# Reshaping a nanobody against a bacterial DUF4242 domain-containing protein

The target is a bacterial DUF4242 domain-containing protein: MPKYVIEREIPGAGKLSIEELRGISQKSCSVLSEMGSQIQWIQSYVTGDKVYCVYIAPSEEMVREHAKQGGFPANRVSEVTTVIDPTTAE

The starting nanobody, numbered sequentially rather than by an antibody scheme: EVQLVESGGGVVQPGRSLRLSCAASGFTFSSYSMHWVRQAPGKGLEWIGNIFSDGDTYYNPSLKSLVTISRDDSTNTLYLQMNSLRAEDTAIYYCARSEFFVGGGEGLLGYFDSWGKGTLVTVSS

Every structure and every effect on binding here is computationally predicted, not measured.

## Round 1: S33->M + F100->L

In the binder's CDR1, S33 hydrogen-bonds to target E20 through both backbone and side chain, while F100 in CDR3 lies against target I24 and F72. The pair of changes is predicted to diminish binding, so the starting design remains the incumbent. The variant cannot be placed reliably on the target. Losing either the hydroxyl or the aromatic ring could be responsible.

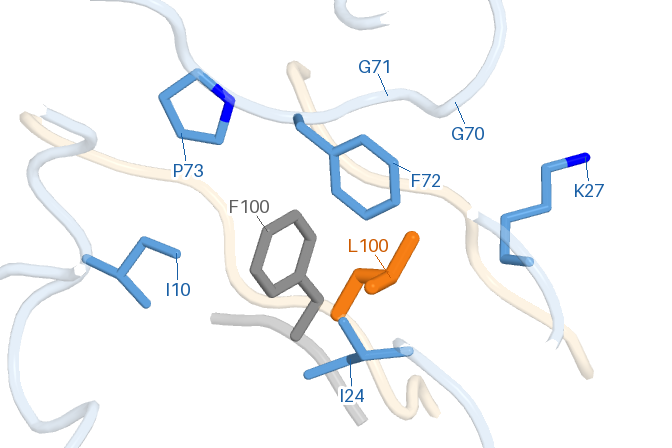
F100->L near target I24 and F72, with the old side chain in gray, the new one in orange and target residues in blue. These views use one predicted model apiece and draw its polar contacts as dashes; some don't hold up in repeat predictions, and the text doesn't count them.

## Round 2: G103->P

G103 in CDR3 has no lasting contact with the target. Proline here is predicted to boost binding, and the variant becomes the incumbent. The new ring rests against target P11. That nonpolar contact may help, as may replacing a flexible glycine with a residue that restricts the loop.

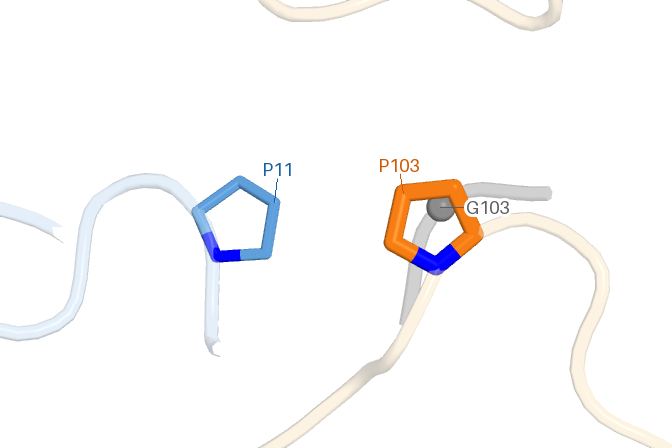
G103->P beside target P11.

## Round 3: Y32->G

The ring of Y32 in CDR1 lies along E19 and E20 on a target helix. Removing it is predicted to diminish binding sharply, and the change is dropped. No dependable binding geometry emerges, probably because glycine both removes the surface that meets the helix and loosens CDR1.

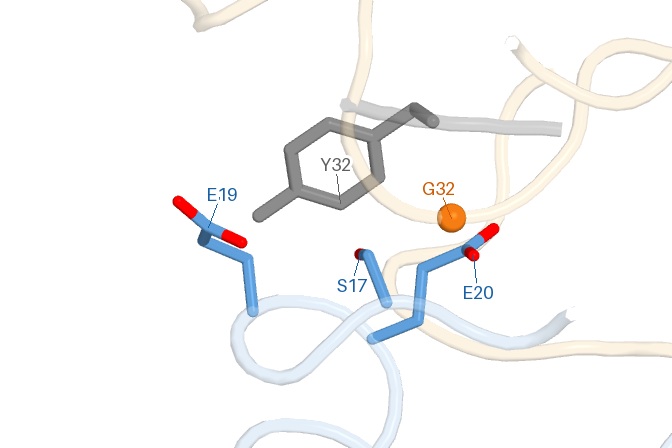
Y32->G, overlaid on the earlier design's pose, with target S17, E19 and E20.

## Round 4: V102->I

V102 in CDR3 touches P73 in a target loop. Lengthening it to isoleucine leaves predicted binding about the same, so the incumbent keeps valine. I102 meets the same proline, and its extra carbon apparently finds nothing further to do in this setting.

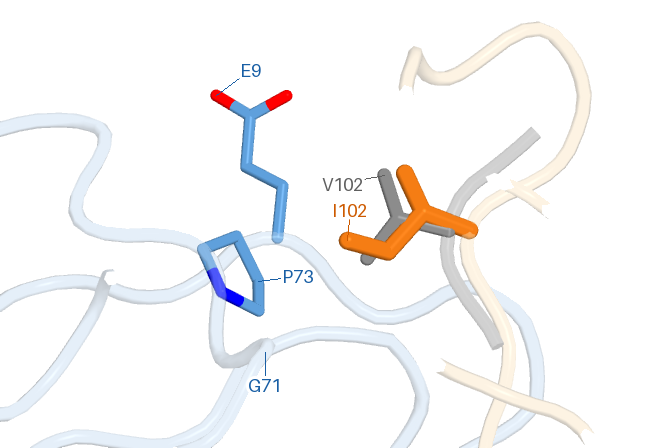
V102->I with target E9, G71 and P73.

## Round 5: Y32->H

Binder Y32, which covers target E19 and E20, now becomes a smaller aromatic residue. Predicted binding is essentially unchanged, and tyrosine stays. H32 retains only the E19 contact, while binder Y58 gains a hydrogen bond to target D49 and binder F101 reaches target P11. Set beside the glycine result, this suggests that a ring matters more here than the tyrosine hydroxyl.

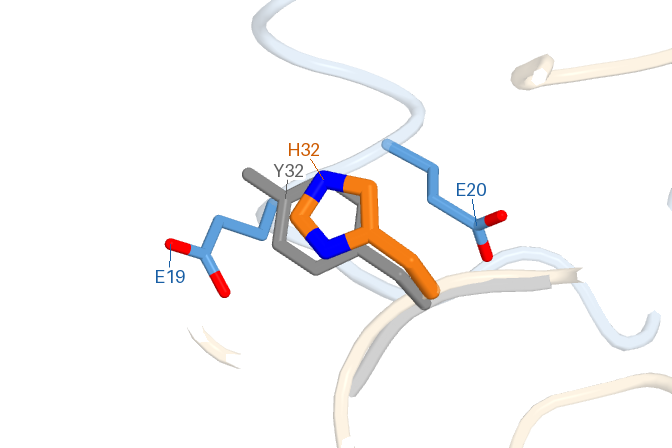
Y32->H next to target E19 and E20.

## Round 6: S31->D + F52->L + D56->N

Binder S31 makes a backbone hydrogen bond to target S17 and touches E19. In CDR2, F52 sits against target G12 and K15, and D56 forms a salt bridge with that lysine. Together the changes are predicted to diminish binding greatly, and none is kept. The complex is too uncertain to read contacts from. An acid near target E19, a missing ring and a lost charge partner for K15 are all plausible costs.

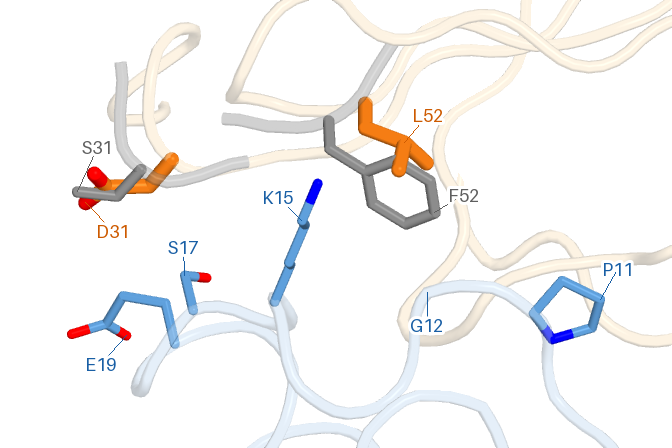
S31->D and F52->L with target G12, K15, S17 and E19.

## Round 7: S31->K

Binder S31, beside target S17 and E19, takes a positive charge this time. The prediction shows no real shift in binding, and the incumbent stands. K31 preserves the existing contacts and adds a salt bridge to target E19. Surface ion pairs often barely repay the cost of shedding water and ordering a long side chain, which may be the case here.

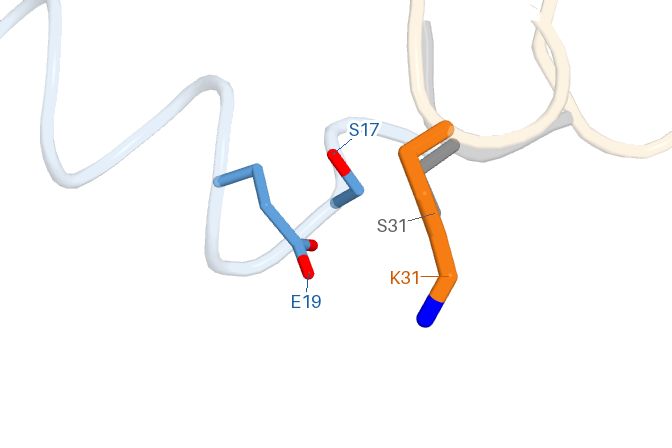
S31->K alongside target S17 and E19.

## Round 8: D56->G + E99->Y + P103->R

Binder D56 pairs with target K15, E99 lies along the target helix at E20, G23 and I24, and P103 touches target P11. Predicted binding holds level, and the incumbent is retained. Y99 covers the same helical residues, G56 and R103 make no persistent contact, and binder F101 picks up target P11. The D56 salt bridge therefore looks dispensable, although gains and losses could be cancelling.

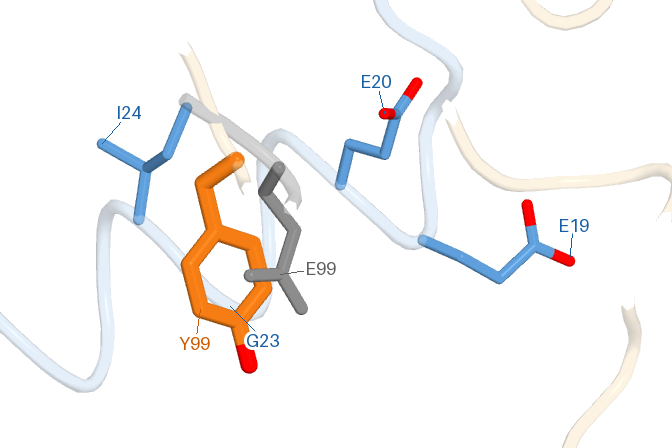
E99->Y against target E20, G23 and I24.

## Round 9: E99->P + Y111->F

In CDR3, E99 contacts target E20, G23 and I24, while Y111 leans on target G71 and hydrogen-bonds to its backbone. This pair is predicted to boost binding greatly and joins the incumbent.

P99 sits on target I24, and F111 settles among target I24, K27 and F72. Binder Y58 gains target G12, while P103 leaves target P11. Without its hydroxyl, the ring at 111 seems free to enter a more hydrophobic site, and proline removes a negative charge near target E20. The two contributions cannot be separated.

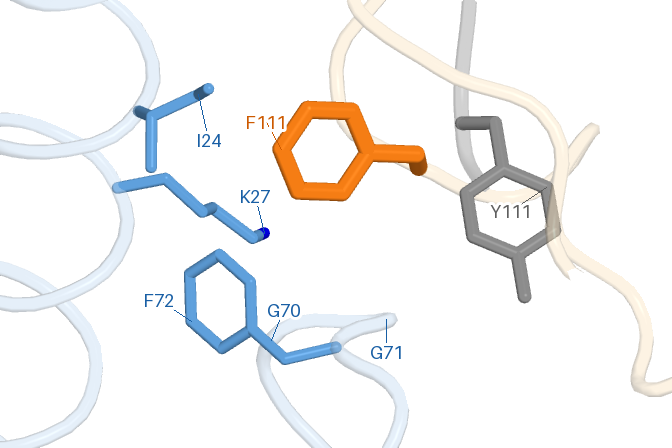
Y111->F among target I24, K27, G71 and F72.

## Round 10: S33->H + Y58->S + F112->I

Binder S33 hydrogen-bonds to target E20, Y58 covers target P11 and G12, and binder F112 makes no regular contact. The combination is predicted to diminish binding severely and is discarded. The nanobody no longer has a well-defined placement. Histidine may be too bulky for the serine's niche, though losing either aromatic residue could also matter.

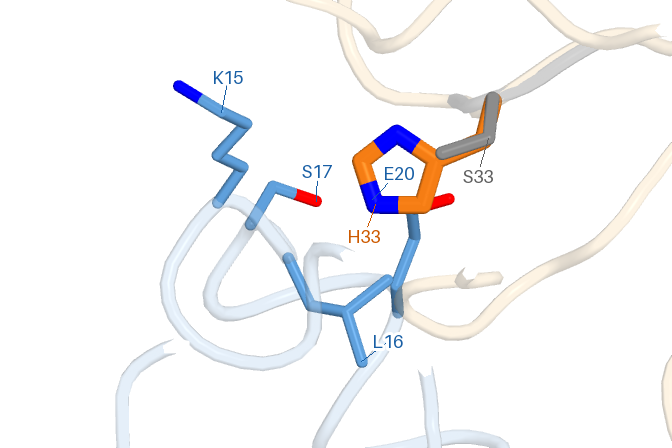
S33->H, superimposed on the earlier design's pose, near target L16, S17 and E20.

## Round 11: V102->I

Binder V102 still touches target P73, but its loop now carries P99 and F111. In this background isoleucine is predicted to diminish binding, so valine remains. I102 keeps the same partner, binder P99 gains target E20, and binder Y58 loses target G12. These small rearrangements do not clearly explain the decline.

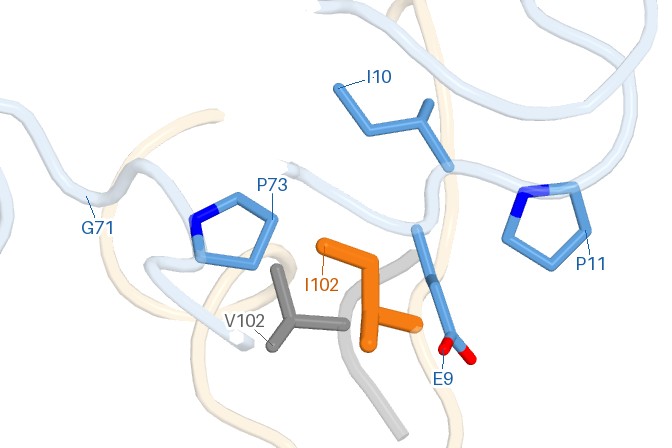
V102->I with target I10, P11 and P73.

## Round 12: S98->K + F111->Q

Binder S98 only grazes target E20, whereas F111 is seated against target I24, K27 and F72. Replacing both is predicted to diminish binding substantially, and the incumbent stays. K98 finds no stable partner, and Q111 merely brushes target K27 and Q69 through G71. Binder P99 and F100 also lose target I24 and P73, respectively. Removing the phenyl ring probably undoes this hydrophobic cluster, although lysine may disturb the loop as well.

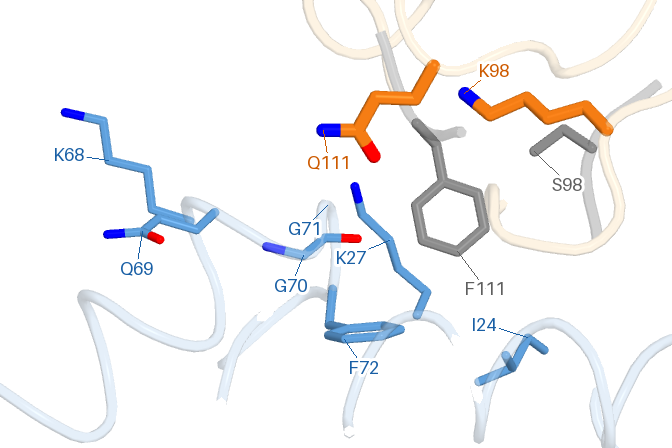
F111->Q and S98->K with target I24, K27, G71 and F72.

## Round 13: Y58->Q + V102->I + G104->T

Binder Y58 lies over target P11 and G12, V102 meets target P73, and binder G104 has no consistent partner. The three changes are predicted to boost binding, and all pass into the incumbent.

Q58 keeps target P11, and I102 now spans target I10 and P73. Binder T104 stays off the target, and F100 loses target I24. Since isoleucine alone did not help, the gain presumably depends on Q58 or T104, perhaps through a change in how CDR3 sits.

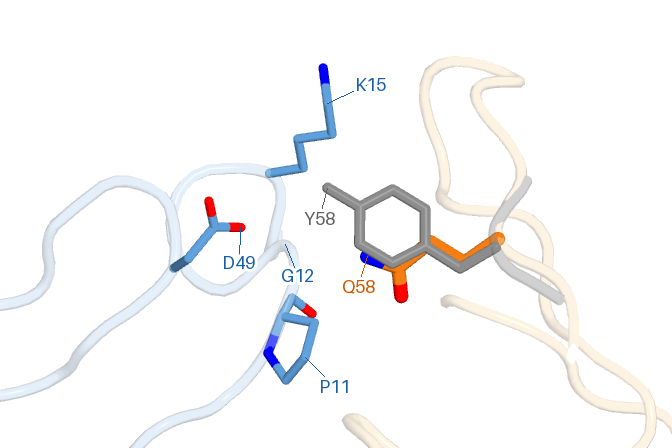
Y58->Q near target P11, G12, K15 and D49.

## Round 14: F52->Y + S98->T

Binder F52 rests on target G12 and K15, and S98 is at the fringe of target E20. These conservative changes are predicted to diminish binding and are not adopted. Y52 adds a hydrogen bond to the backbone of target P11, but binder Q58 loses its contact with that proline, and T98 remains peripheral. The new hydroxyl may displace Q58, or the branched threonine may crowd the base of CDR3.

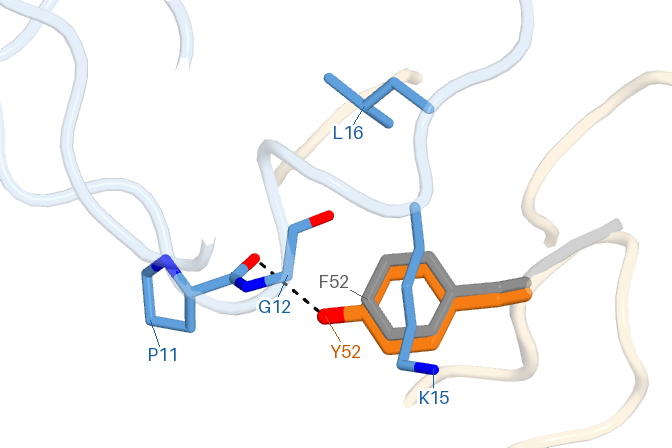
F52->Y beside target P11, G12 and K15.

## Round 15: S31->K + S33->N + D54->Q

Binder S31 contacts target S17 and E19, S33 hydrogen-bonds to target E20, and D54 forms a salt bridge with target K15. The set is predicted to diminish binding, leaving the incumbent in place. K31 keeps the serine's contacts, N33 retains only the backbone bond, and Q54 touches target K15 and bonds to its backbone. As K31 alone was neutral earlier, the lost side-chain bond at 33 or ion pair at 54 is the likelier cause.

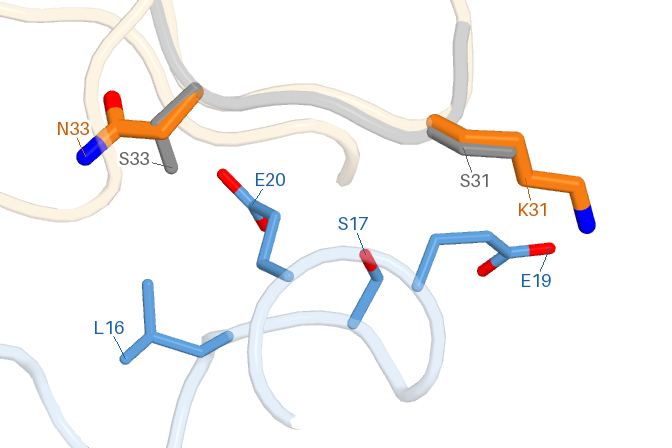
S31->K and S33->N with target S17, E19 and E20.

## Round 16: Q58->Y + P99->L + I102->V

Binder Q58 touches target P11, P99 now nestles against target L16 and I24, and I102 bridges target I10 and P73. The two reversions plus leucine are predicted to diminish binding steeply, and all are rejected.

Y58 still meets target P11, V102 keeps only target I10, and L99 lies on target G23 and I24. Binder G110 gains a backbone hydrogen bond to target G71, but F111 loses target I24 and F72. Leucine may dislodge that ring, though the reversions could share the blame.

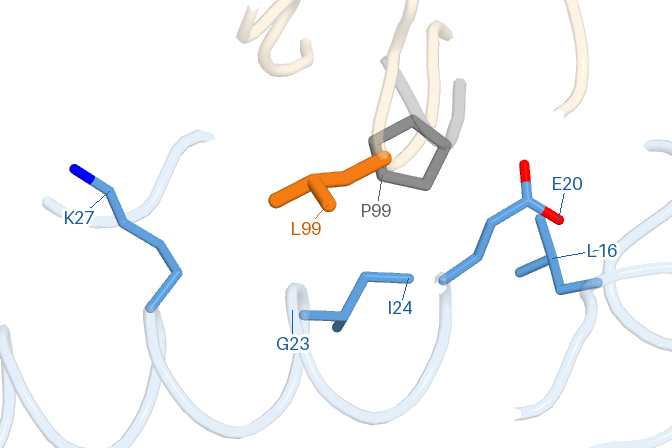
P99->L among target L16, G23 and I24.

## Round 17: S33->R + Q58->D + F100->M

Binder S33 bonds to target E20, Q58 meets target P11, and F100 sits among target I10, F72 and P73. This variant is predicted to diminish binding markedly and is set aside. R33 keeps only the backbone bond, D58 falls out of contact, and M100 touches target I10, I24 and F72. Every variant lacking S33 has fared worse, which points to its hydroxyl, although that residue is never changed alone.

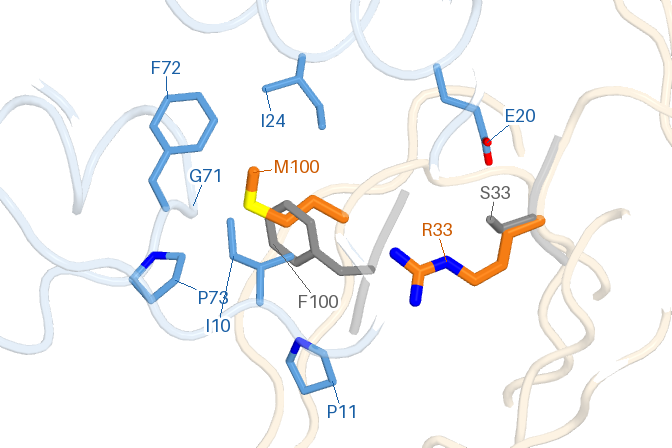
F100->M and S33->R with target I10, E20, I24 and F72.

## Round 18: P99->Y + F111->Y

Binder P99 contacts target L16 and I24, and F111 lies against target I24, K27 and F72. Two tyrosines here are predicted to diminish binding, so the incumbent holds. Y99 stretches along target E20, G23 and I24, while Y111 retains only target K27. The hydroxyl at 111 again seems poorly suited to the nonpolar site, though the loss of proline may contribute.

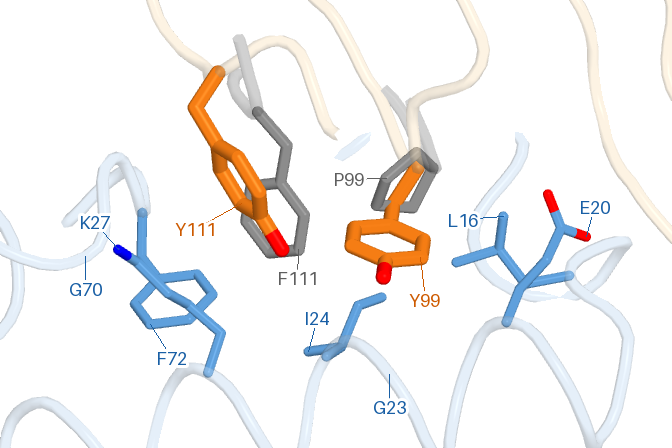
F111->Y and P99->Y near target E20, I24, K27 and F72.

## What this target wants from a binder

The best design is the incumbent from round 13, carrying Y58->Q + E99->P + V102->I + G103->P + G104->T + Y111->F. Together these changes are predicted to boost binding greatly over the start.

Its sequence: EVQLVESGGGVVQPGRSLRLSCAASGFTFSSYSMHWVRQAPGKGLEWIGNIFSDGDTQYNPSLKSLVTISRDDSTNTLYLQMNSLRAEDTAIYYCARSPFFIPTGEGLLGFFDSWGKGTLVTVSS

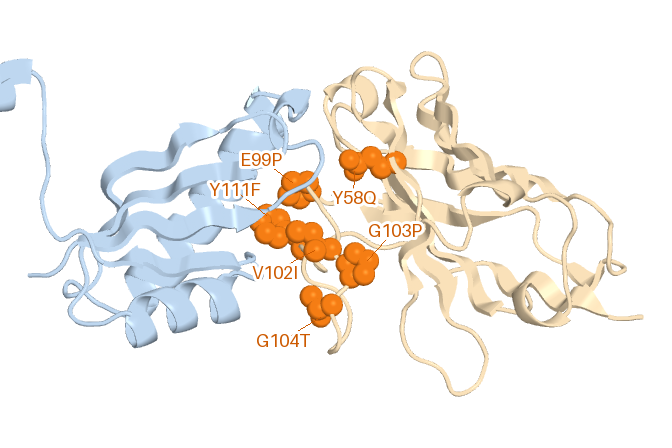
The whole final complex, with the target in pale blue, the binder in pale orange and side chains that differ from the start as orange spheres.

The predictions favor a hydrophobic CDR3 over the patch formed by target I10, L16, I24, F72 and P73. That means a compact proline at binder position 99 and phenylalanines at 100 and 111, with I102 and L109 against target P73. Proline is preferred to glycine at 103, even though its direct contact does not persist. Isoleucine at 102 appears in an improved design only alongside Q58 and T104.

On the polar side, they favor a small hydrogen-bonding serine at binder position 33 for target E20, and a ring at 32 against the helix. Around target K15, the preferred binder arrangement is F52 with acidic D54 and D56, of which D56 appears negotiable. Position 31 accepts serine or lysine, and glutamine at 58 suffices to cover target P11.

The predictions disfavor glycine at 32, and combinations that put larger residues at 33, aliphatic ones at 52 or 100, or polar groups at 111. An added salt bridge or hydrogen bond does not by itself signal better predicted binding. The largest computed gain accompanies giving up a charge and a hydrogen bond for better nonpolar packing.